# A nanobody against a DUF3221 domain: the binder's loops, residue by residue

The target is a DUF3221 domain-containing protein from Sporosarcina, and the binder is a nanobody.

Target sequence: MDGRGSYTVSTDIITGVIEIGHDFLKTGQQKKLEKQFPDYALNFKQDGRMVAEPGQSAIIKPKENETKTPAEEGGFVLETSDGSFFVAGGTEGATDYSFPEANQLTVGRRVRVEATGGIAESYPAQGAAKFVEILPDYHPVNAVLSESQAVAKAIQQNTRDFIVIEKVRYEATRSVWILTLNDERMIEIEDR

Starting nanobody: QVQLQESGGGLVQAGGSLRLSCAASGNTSSIYSMGWYRQAPGKEREFVAAIRSDGTTDYADSVKGRFTISRDNAKNTVYLQMNSLKPEDTAVYYCASGLGTYWGQGTQVTVSS

A model of the two together, with the target as the first chain:
């Protein structure tokens, strides 16, 4: 095993079946386990994607770089460093992820994170990213800025106040981006 | 988790200098931008200086030209060099990181006239 996979083991008290949830076992490995434990009924369920192959990126790019439809999935990359990134907002809880390719992520961009193993409960939560899916960037038809550009600008303009962005919307009648923070304050970014 | 510990505060005469240190321990890969803030008695906490992940810096207008923030990544330590100190610089100085998640306990700086 490559050491980056995870698994769960459970038993069904009524049937006696042992369920093995995993994100890494190949068919040959499953057959090996069945041979090693012939007196048990084993049911293998893949609960996630396997780790990236050597030499391949763990960043998953979208089919379309932009979308004209407001996004609700994922969270915003709010900061990166060498080997980690911070995400919050949308459907992502505030989480600090270890991730070797973190410096390739773009601040302001929506991402969906598939974690390796558990997430430590704290604020922010802490985990390891197995894969990071970059989501299409929302760019309204008449907007100058995309969502990711508006988020990045808000962070850049507010570095003295540690801001955590929860929601973002474009208000076309006023040509402004409205960002709602985790403490319910609002920031307006002019669409220019 | 990251723990921040300030040091280097003390009593100094006006015009003097002090260097504050902020040592980080724990999961130091989660240290992003770091900053210094201060709070004088009866006043709200105010921004002093910050150093970003890319090494760029920002300073409050009241300290520009007198204070310098720097970072030693090998020691996981951020410094605040304070020159030409004034009585109005008297405050408890706090180090912060992790988008405001991690704060030190503070170090007292007292500038006498």
């Amino acid at each position: 095993m490559d050491g980056r996979g995870s698994y769960t083991v459970s038993t069904d008290i009524i049937t006696g079946v042992i369920e093995i949830g995993h994100d890494f076992l190949k068919t040959g490995q499953q057959k090996k386990l069945e041979k090693q434990f012939p007196d048990y009924a084993l049911n293998f369920k893949q609960d996630g994607r396997m780790v990236a192959e050597p030499g391949q990126s763990a960043i998953i790019k979208p089919k379309e770089n932009e979308t004209k439809t407001p996004a609700e999935e994922g969270g915003f990359v709010l900061e990166t460093s060498d080997g980690s990134f911070f995400v919050a907002g949308g459907t992502e809880g505030a989480t600090d992820y270890s991730f070797p390719e973190a410096n390739q992520l773009t601040v302001g961009r929506r991402v969906r994170v598939e974690a390796t193993g558990g997430i430590a409960e704290s604020y922010p939560a802490q985990g390891a990213a197995k894969f990071v899916e970059i989501l299409p960037d929302y760019h309204p038809v008449n907007a100058v800025l995309s969502e990711s550009q508006a988020v990045a600008k808000a962070i850049q303009q507010n570095t003295r106040d540690f801001i955590v962005i929860e929601k973002v919307r474009y208000e076309a009648t006023r040509s402004v981006w409205i960002l709602t923070l985790n403490d319910e304050r609002m920031i307006e970014i002019e669409d220019r | 988790q990251v723990q921040l510990q300030e040091s280097g505060g003390g009593l100094v005469q006006a015009g003097g200098s002090l260097r504050l240190s902020c040592a980080a321990s724990g999961n130091t890969s989660s240290i992003y931008s770091m900053g210094w803030y201060r709070q004088a008695p009866g006043k709200e906490r105010e921004f002093v200086a910050a150093i970003r992940s890319d090494g760029t810096t920002d300073y409050a207008d009241s300290v520009k030209g007198r204070f310098t923030i720097s970072r030693d990544n090998a020691k996981n330590t951020v410094y605040l060099q304070m020159n030409s100190l004034k009585p109005e610089d008297t405050a408890v100085y706090y180090c912060a990181s992790g988008l405001g998640t991690y704060w030190g306990q503070g170090t007292q700086v007292t500038v006498s006239s």

Every structure and every effect on binding described here was computed, and none has been measured.

## CDR1 and CDR2: tyrosine 32 and aspartate 58

The first variant carried two changes, tyrosine 32 to arginine in CDR1 and aspartate 58 to glutamate in CDR2. In this binder, the pair was predicted to reduce binding, so the starting design remained the running best. Tyr32 lay across the target's strands, packing on Phe85 and Phe86 among others and hydrogen-bonding to Ser84 and Asp96. Asp58 formed a salt bridge with the target's Arg160. The variant gave no reliable modelled pose, so its new contacts are unknown. Arginine lacks tyrosine's aromatic ring, which may have mattered beside two phenylalanines, but glutamate's share cannot be separated.

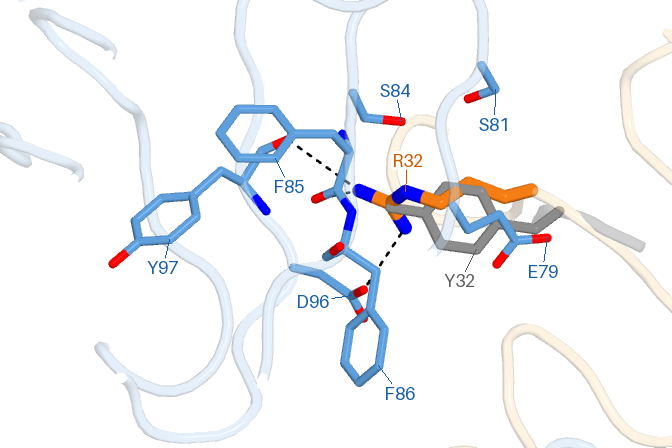
Close-up of tyrosine 32 to arginine, with the old side chain in gray, the new one in orange and the target's residues, including Phe85, Phe86 and Asp96, in blue. In every panel, a dashed line is a polar contact in that particular model; the text counts only contacts that most of the models share.

## CDR3: alanine 96 and leucine 99

The next variant changed two CDR3 residues, alanine 96 to phenylalanine and leucine 99 to methionine. Our model estimated that this pair diminished binding, and the running best stood. Ala96 had packed on the target's Phe162, and Leu99 on its Phe86. Again the new side chains could not be placed with confidence. Phenylalanine is much bulkier than alanine, so crowding against Phe162 is a plausible cause, though not one the model shows.

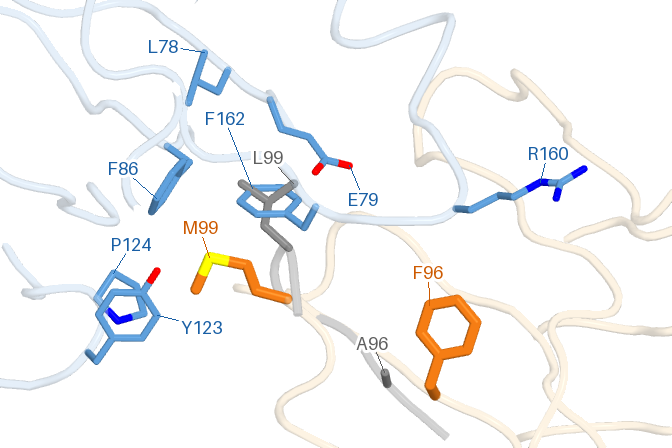
Close-up of alanine 96 to phenylalanine and leucine 99 to methionine, with the target's Phe86 and Phe162 among the residues drawn.

Another variant combined aspartate 58 to glutamate with leucine 99 to valine. Predicted affinity went down, and the running best was unchanged. Asp58 had its salt bridge with the target's Arg160, and Leu99 its packing on Phe86. Glutamate keeps the negative charge and valine stays nonpolar, so charge and polarity alone do not account for the result. With no dependable pose, the contacts offer no explanation either.

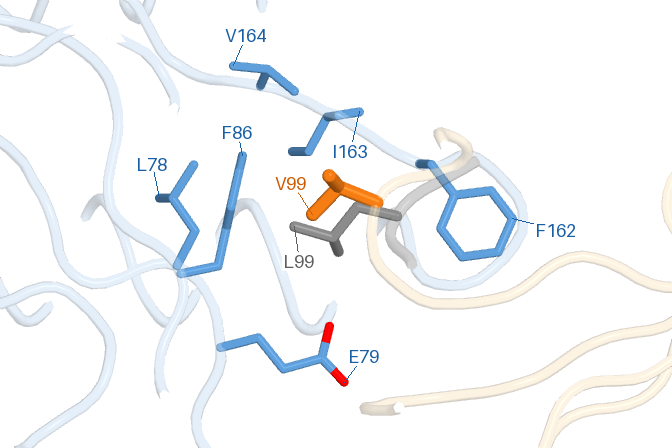
Close-up of leucine 99 to valine, with the target's Glu79, Phe86 and Phe162 among the residues drawn.

## The CDR1 edge and the CDR3 tip

Next came threonine 28 to methionine in CDR1 with glycine 98 to lysine in CDR3. This variant was a keeper, predicted to bind the target better, and it became the running best. Neither original residue had a steady target contact. In the variant, Met28's backbone hydrogen-bonded to the target's Gln126, while Lys98's side chain packed on Thr159 and hydrogen-bonded to its backbone. The whole pose also shifted: Ser29 exchanged backbone hydrogen bonds to Ser81 and Ser84 for hydrogen bonds to Asp96, and Ser30 lost its own to Asp96. The new lysine contact probably helped, but neither change was isolated.

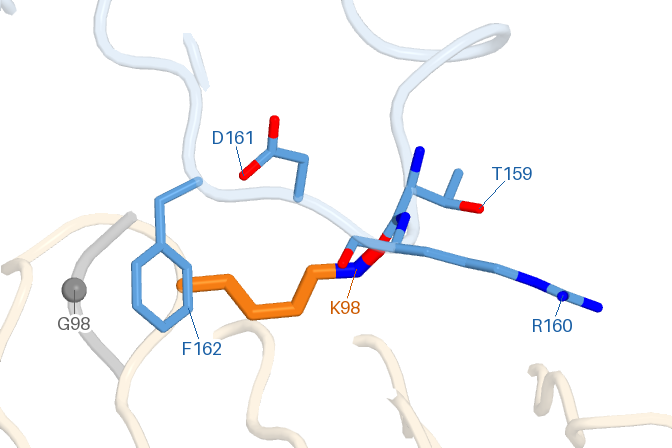
Close-up of glycine 98 to lysine, the old binder laid onto the new pose, with the target's Thr159, Arg160, Asp161 and Phe162 drawn.

On that design, two neighbors in CDR3 were changed, threonine 101 to proline and tyrosine 102 to leucine. The variant bound the target better, probably, according to the prediction, and both changes were carried forward. Thr101 had made only marginal contact with the target's Tyr123 and Asn182, whereas Pro101 packed on Phe162. Tyr102 had packed on Tyr123 and Pro124 and hydrogen-bonded to the backbone of Tyr123; Leu102 kept only the packing on Tyr123. Leu99's backbone gained a hydrogen bond to Tyr123, while Ser53 lost one to the backbone of Thr80. The added nonpolar contact with Phe162 may have outweighed the losses.

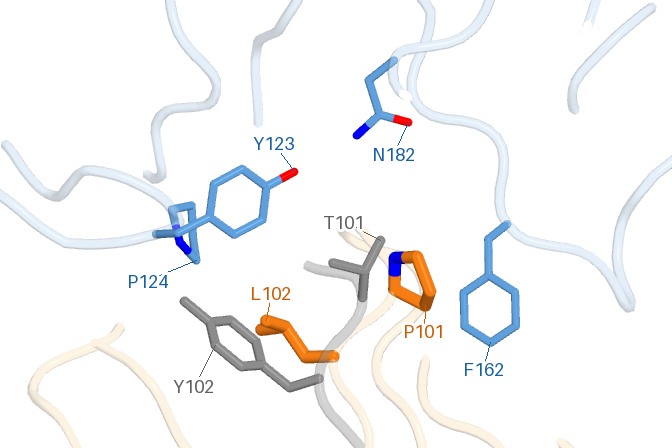
Close-up of threonine 101 to proline and tyrosine 102 to leucine, with the target's Tyr123, Pro124, Phe162 and Asn182 drawn.

## CDR2 beside threonine 159, and serine 30

The following variant changed arginine 52 to leucine and threonine 57 to isoleucine, both in CDR2. Predicted call: better, and the variant became the running best. Arg52 had only grazed the target's Thr159, and Leu52 packed on it. Residue 57 had no steady target contact before or after. Leu99 gained packing on Glu79, although Ser29, Ser33 and Ser53 each lost a contact. Leucine, which has no charge to satisfy, may simply suit this spot better than arginine; what isoleucine 57 contributed is unclear.

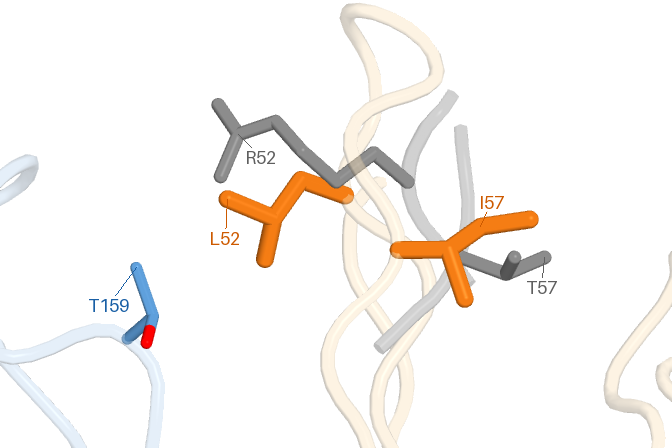
Close-up of arginine 52 to leucine and threonine 57 to isoleucine, with the target's Thr159 drawn.

Serine 30 to tyrosine in CDR1 was then paired with aspartate 58 to proline in CDR2. In this binder, the pair was predicted to reduce binding by a large margin, and the running best was kept. Ser30 had hydrogen-bonded to the target's Ser81. Asp58 had packed on Arg160, formed a salt bridge with it and hydrogen-bonded to Thr159. No trustworthy pose emerged for the variant. Proline's side chain has neither charge nor hydrogen-bonding ability, so losing the partner for Arg160 is a likely cause, though the bulky Tyr30 may have contributed.

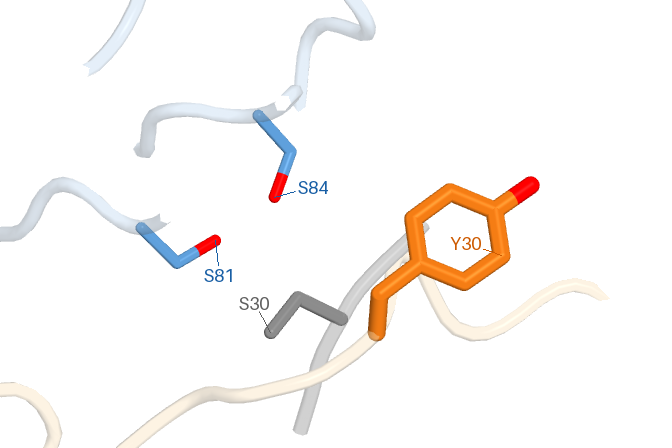
Close-up of serine 30 to tyrosine, with the target's Ser81 and Ser84 drawn.

## The CDR3 tip and its neighbors

The next variant joined asparagine 27 to threonine in CDR1 with proline 101 to arginine in CDR3. Our model estimated that it diminished binding, so neither change was retained. Thr27 kept the backbone hydrogen bond to the target's Gln126 and added one from its side chain. Arg101 still packed on Phe162 and gained a salt bridge with Asp183, but it also sat near Arg185, a like charge that may have offset the gain. Elsewhere, Val2 lost its packing on Pro124, Leu102 its packing on Tyr123, and Gly100 its backbone hydrogen bond to Asn182.

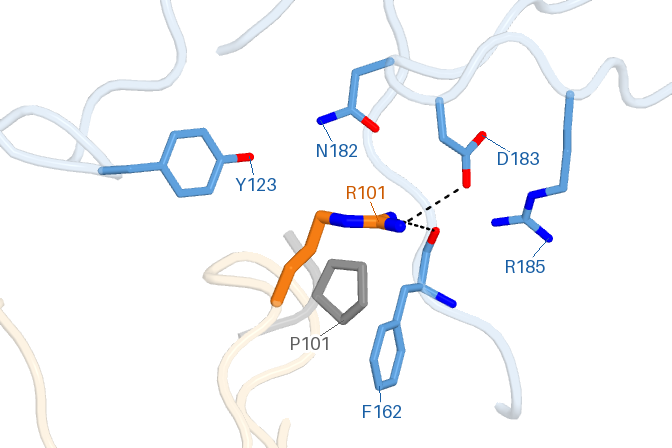
Close-up of proline 101 to arginine, with the target's Phe162, Asp183 and Arg185 among the residues drawn.

Serine 53 to glutamate in CDR2 came next, together with leucine 99 to valine in CDR3. Predicted affinity went down, and the running best stayed in place. Ser53 had hydrogen-bonded to the target's Glu79 and to the backbone of Thr80; Glu53 turned to Ser81 instead. A second negative charge near Glu79 was probably unwelcome. Val99 still packed on Phe86 and reached Pro124, but lost Leu99's packing on Glu79 and its backbone hydrogen bond to Tyr123. Either change could be responsible.

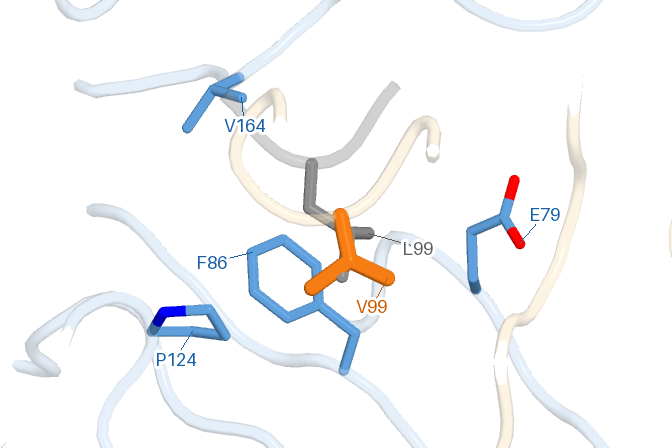
Close-up of leucine 99 to valine, with the target's Glu79, Phe86, Pro124 and Val164 drawn.

## CDR2 against arginine 160

Two CDR2 changes followed, leucine 52 to isoleucine and aspartate 58 to asparagine. This variant was a drop, predicted to bind the target far worse, and the running best was untouched. Ile52 packed on the target's Thr159 just as Leu52 had. Asn58 kept the hydrogen bond to Thr159 but lost both the packing on Arg160 and the salt bridge with it. Asparagine is neutral, so the missing charge is the likeliest cause, although the isoleucine was not tested alone.

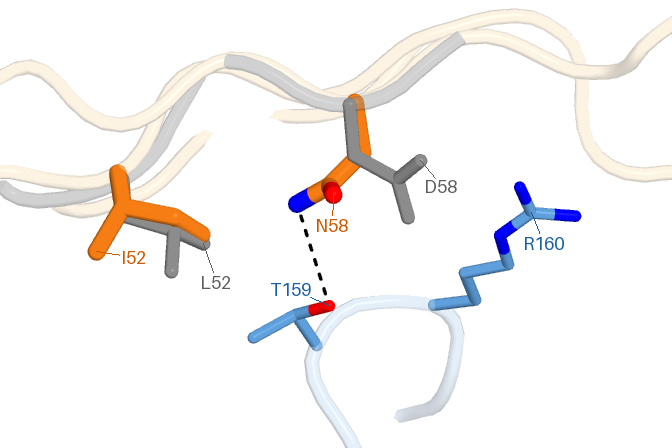
Close-up of leucine 52 to isoleucine and aspartate 58 to asparagine, with the target's Thr159 and Arg160 drawn.

## CDR3 and the central tyrosine

A CDR3 pair came next, lysine 98 to tryptophan and leucine 99 to phenylalanine. The variant bound the target worse, probably, by the model's prediction, and was set aside. Lys98's side chain had packed on Phe162 and hydrogen-bonded to the backbone of Thr159 and Asp161. Trp98 retained the packing but neither hydrogen bond, which may explain much of the loss. Phe99 still packed on Phe86 and added Pro124, yet gave up Glu79 and the backbone hydrogen bond to Tyr123.

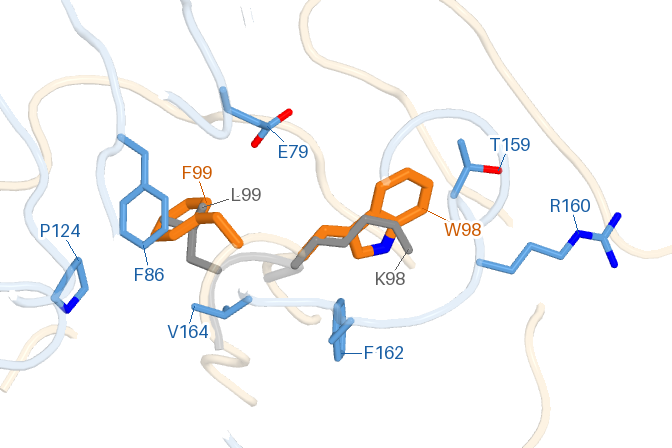
Close-up of lysine 98 to tryptophan and leucine 99 to phenylalanine, with the target's Phe86, Pro124, Thr159 and Phe162 among the residues drawn.

Tyrosine 32 to methionine in CDR1 was next combined with lysine 98 to glutamate in CDR3. Predicted call: far worse, and the running best held. Tyr32 had kept its broad packing and its hydrogen bonds to the target's Ser84, Asp96 and the backbone of Phe85, and Lys98 its hydrogen bonds to Thr159 and Asp161. The variant's pose was too uncertain to read. Methionine is nonpolar and cannot replace tyrosine's hydrogen bonds, a probable part of the loss; the charge reversal at residue 98 may be another.

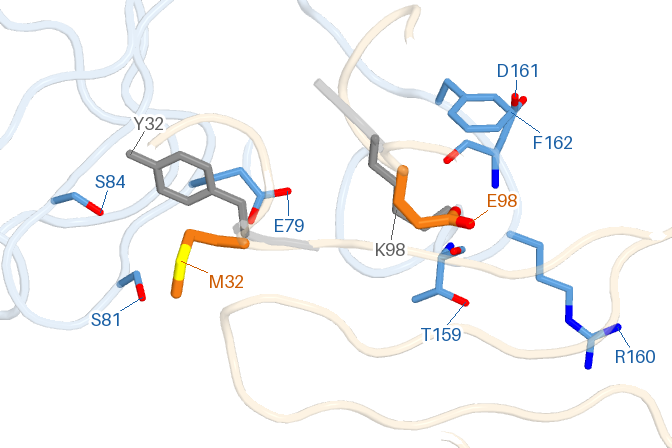
Close-up of tyrosine 32 to methionine and lysine 98 to glutamate, the variant laid onto the earlier design's pose, with the target's Ser84, Thr159 and Asp161 among the residues drawn.

Glycine 100 to histidine and proline 101 to valine, both in CDR3, made up another variant. In this binder, they were predicted to reduce binding, and the running best did not change. His100 packed on the target's Pro124, but the backbone hydrogen bond from Gly100 to Asn182 was gone. Val101 kept the packing on Phe162. Lys98 no longer packed on Phe162, nor Leu102 on Tyr123. These scattered losses may matter more than the contact at residue 101 itself.

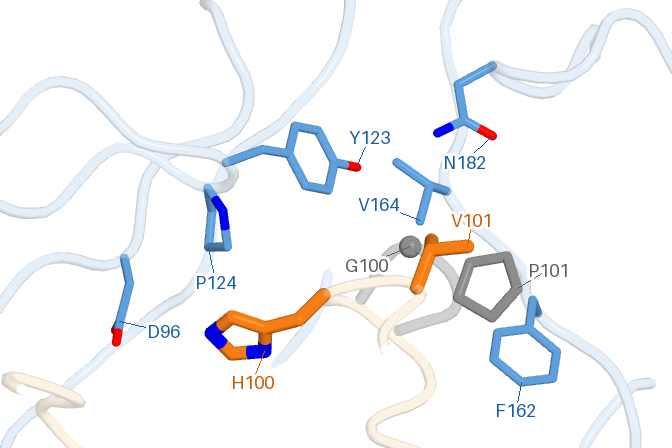
Close-up of glycine 100 to histidine and proline 101 to valine, with the target's Pro124, Phe162 and Asn182 among the residues drawn.

## CDR2 and CDR3 together

Leucine 52 to tyrosine in CDR2 was then paired with proline 101 to leucine in CDR3. Our model estimated that the pair greatly diminished binding, and neither change was adopted. Tyr52 still packed on the target's Thr159. Leu101, however, lost the packing on Phe162 and merely skimmed Tyr123, while Lys98 lost its hydrogen bonds to the backbone of Thr159 and Asp161. Those losses around Phe162 are the likelier explanation, but tyrosine 52 cannot be cleared.

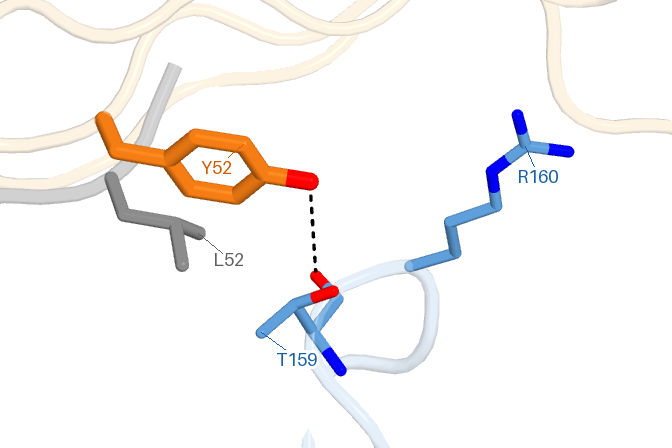
Close-up of leucine 52 to tyrosine, with the target's Thr159 and Arg160 drawn.

## The outer part of CDR2

Aspartate 54 to serine and threonine 56 to isoleucine were introduced together in CDR2. Predicted affinity went up, and this variant became the running best. Residue 54 had no steady target contact before or after. Thr56 had none either, but Ile56 packed on the target's Gln156, on a helix, and Asp58 added packing on Thr159. Val2's packing on Pro124 and Gly100's backbone hydrogen bond to Asn182 were lost. The extra CDR2 packing probably compensated.

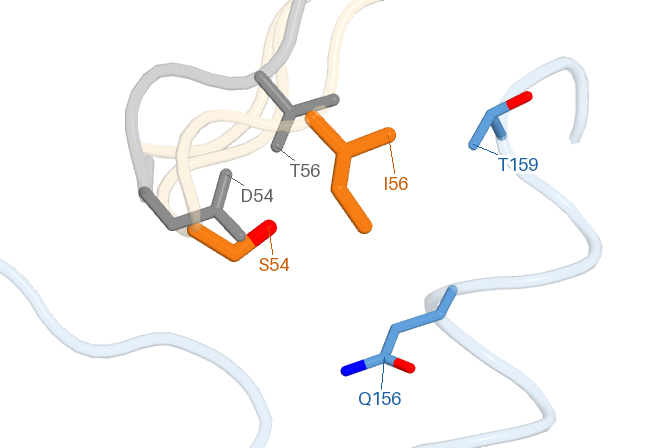
Close-up of aspartate 54 to serine and threonine 56 to isoleucine, with the target's Gln156 and Thr159 drawn.

## The overall best design

That variant finished as the overall best, predicted to bind far better than the starting nanobody. It carries Met28, Leu52, Ser54, Ile56, Ile57, Lys98, Pro101 and Leu102.

Best design: QVQLQESGGGLVQAGGSLRLSCAASGNMSSIYSMGWYRQAPGKEREFVAAILSSGIIDYADSVKGRFTISRDNAKNTVYLQMNSLKPEDTAVYYCASKLGPLWGQGTQVTVSS

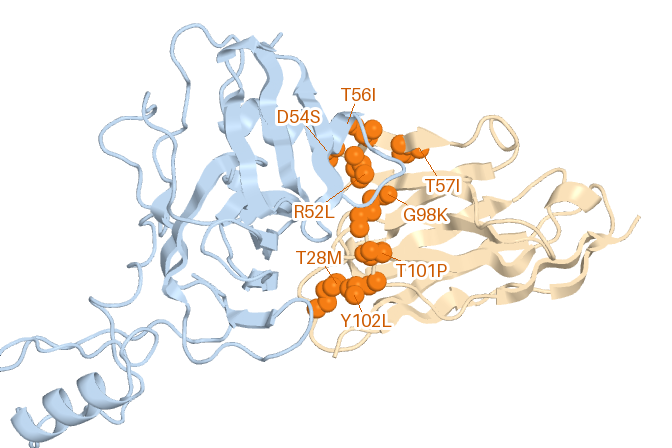
The whole final complex, with the target in pale blue, the binder in pale orange and the side chains that differ from the start as orange spheres.

## What this target wants from a binder

The predictions favor tyrosine at binder position 32, where one side chain offers both an aromatic ring for the target's Phe85 and Phe86 and hydrogen bonds to Ser84 and Asp96. Arginine and methionine both did worse there, each alongside another change.

At position 58, they favor aspartate opposite the target's Arg160. Asparagine and proline, which lack the charge, came with large predicted losses. Glutamate also did worse, so charge alone may not be enough.

In CDR3, position 98 appears to want a lysine, able to reach the backbone of Thr159 and Asp161; tryptophan and glutamate fared worse in their pairs. Position 99 favors leucine: methionine, valine and phenylalanine all appeared in weaker variants, so being nonpolar is not sufficient. Proline suits position 101, beside Phe162, better than the arginine, valine or leucine pairs did.

Around the rim of CDR2, nonpolar leucine 52 and isoleucine 56 are favored next to Thr159 and Gln156. The predictions advise against removing the charge at 58, placing glutamate at 53 near Glu79, or adding bulk at 96 or 30, though these last three rest on paired changes tried only once.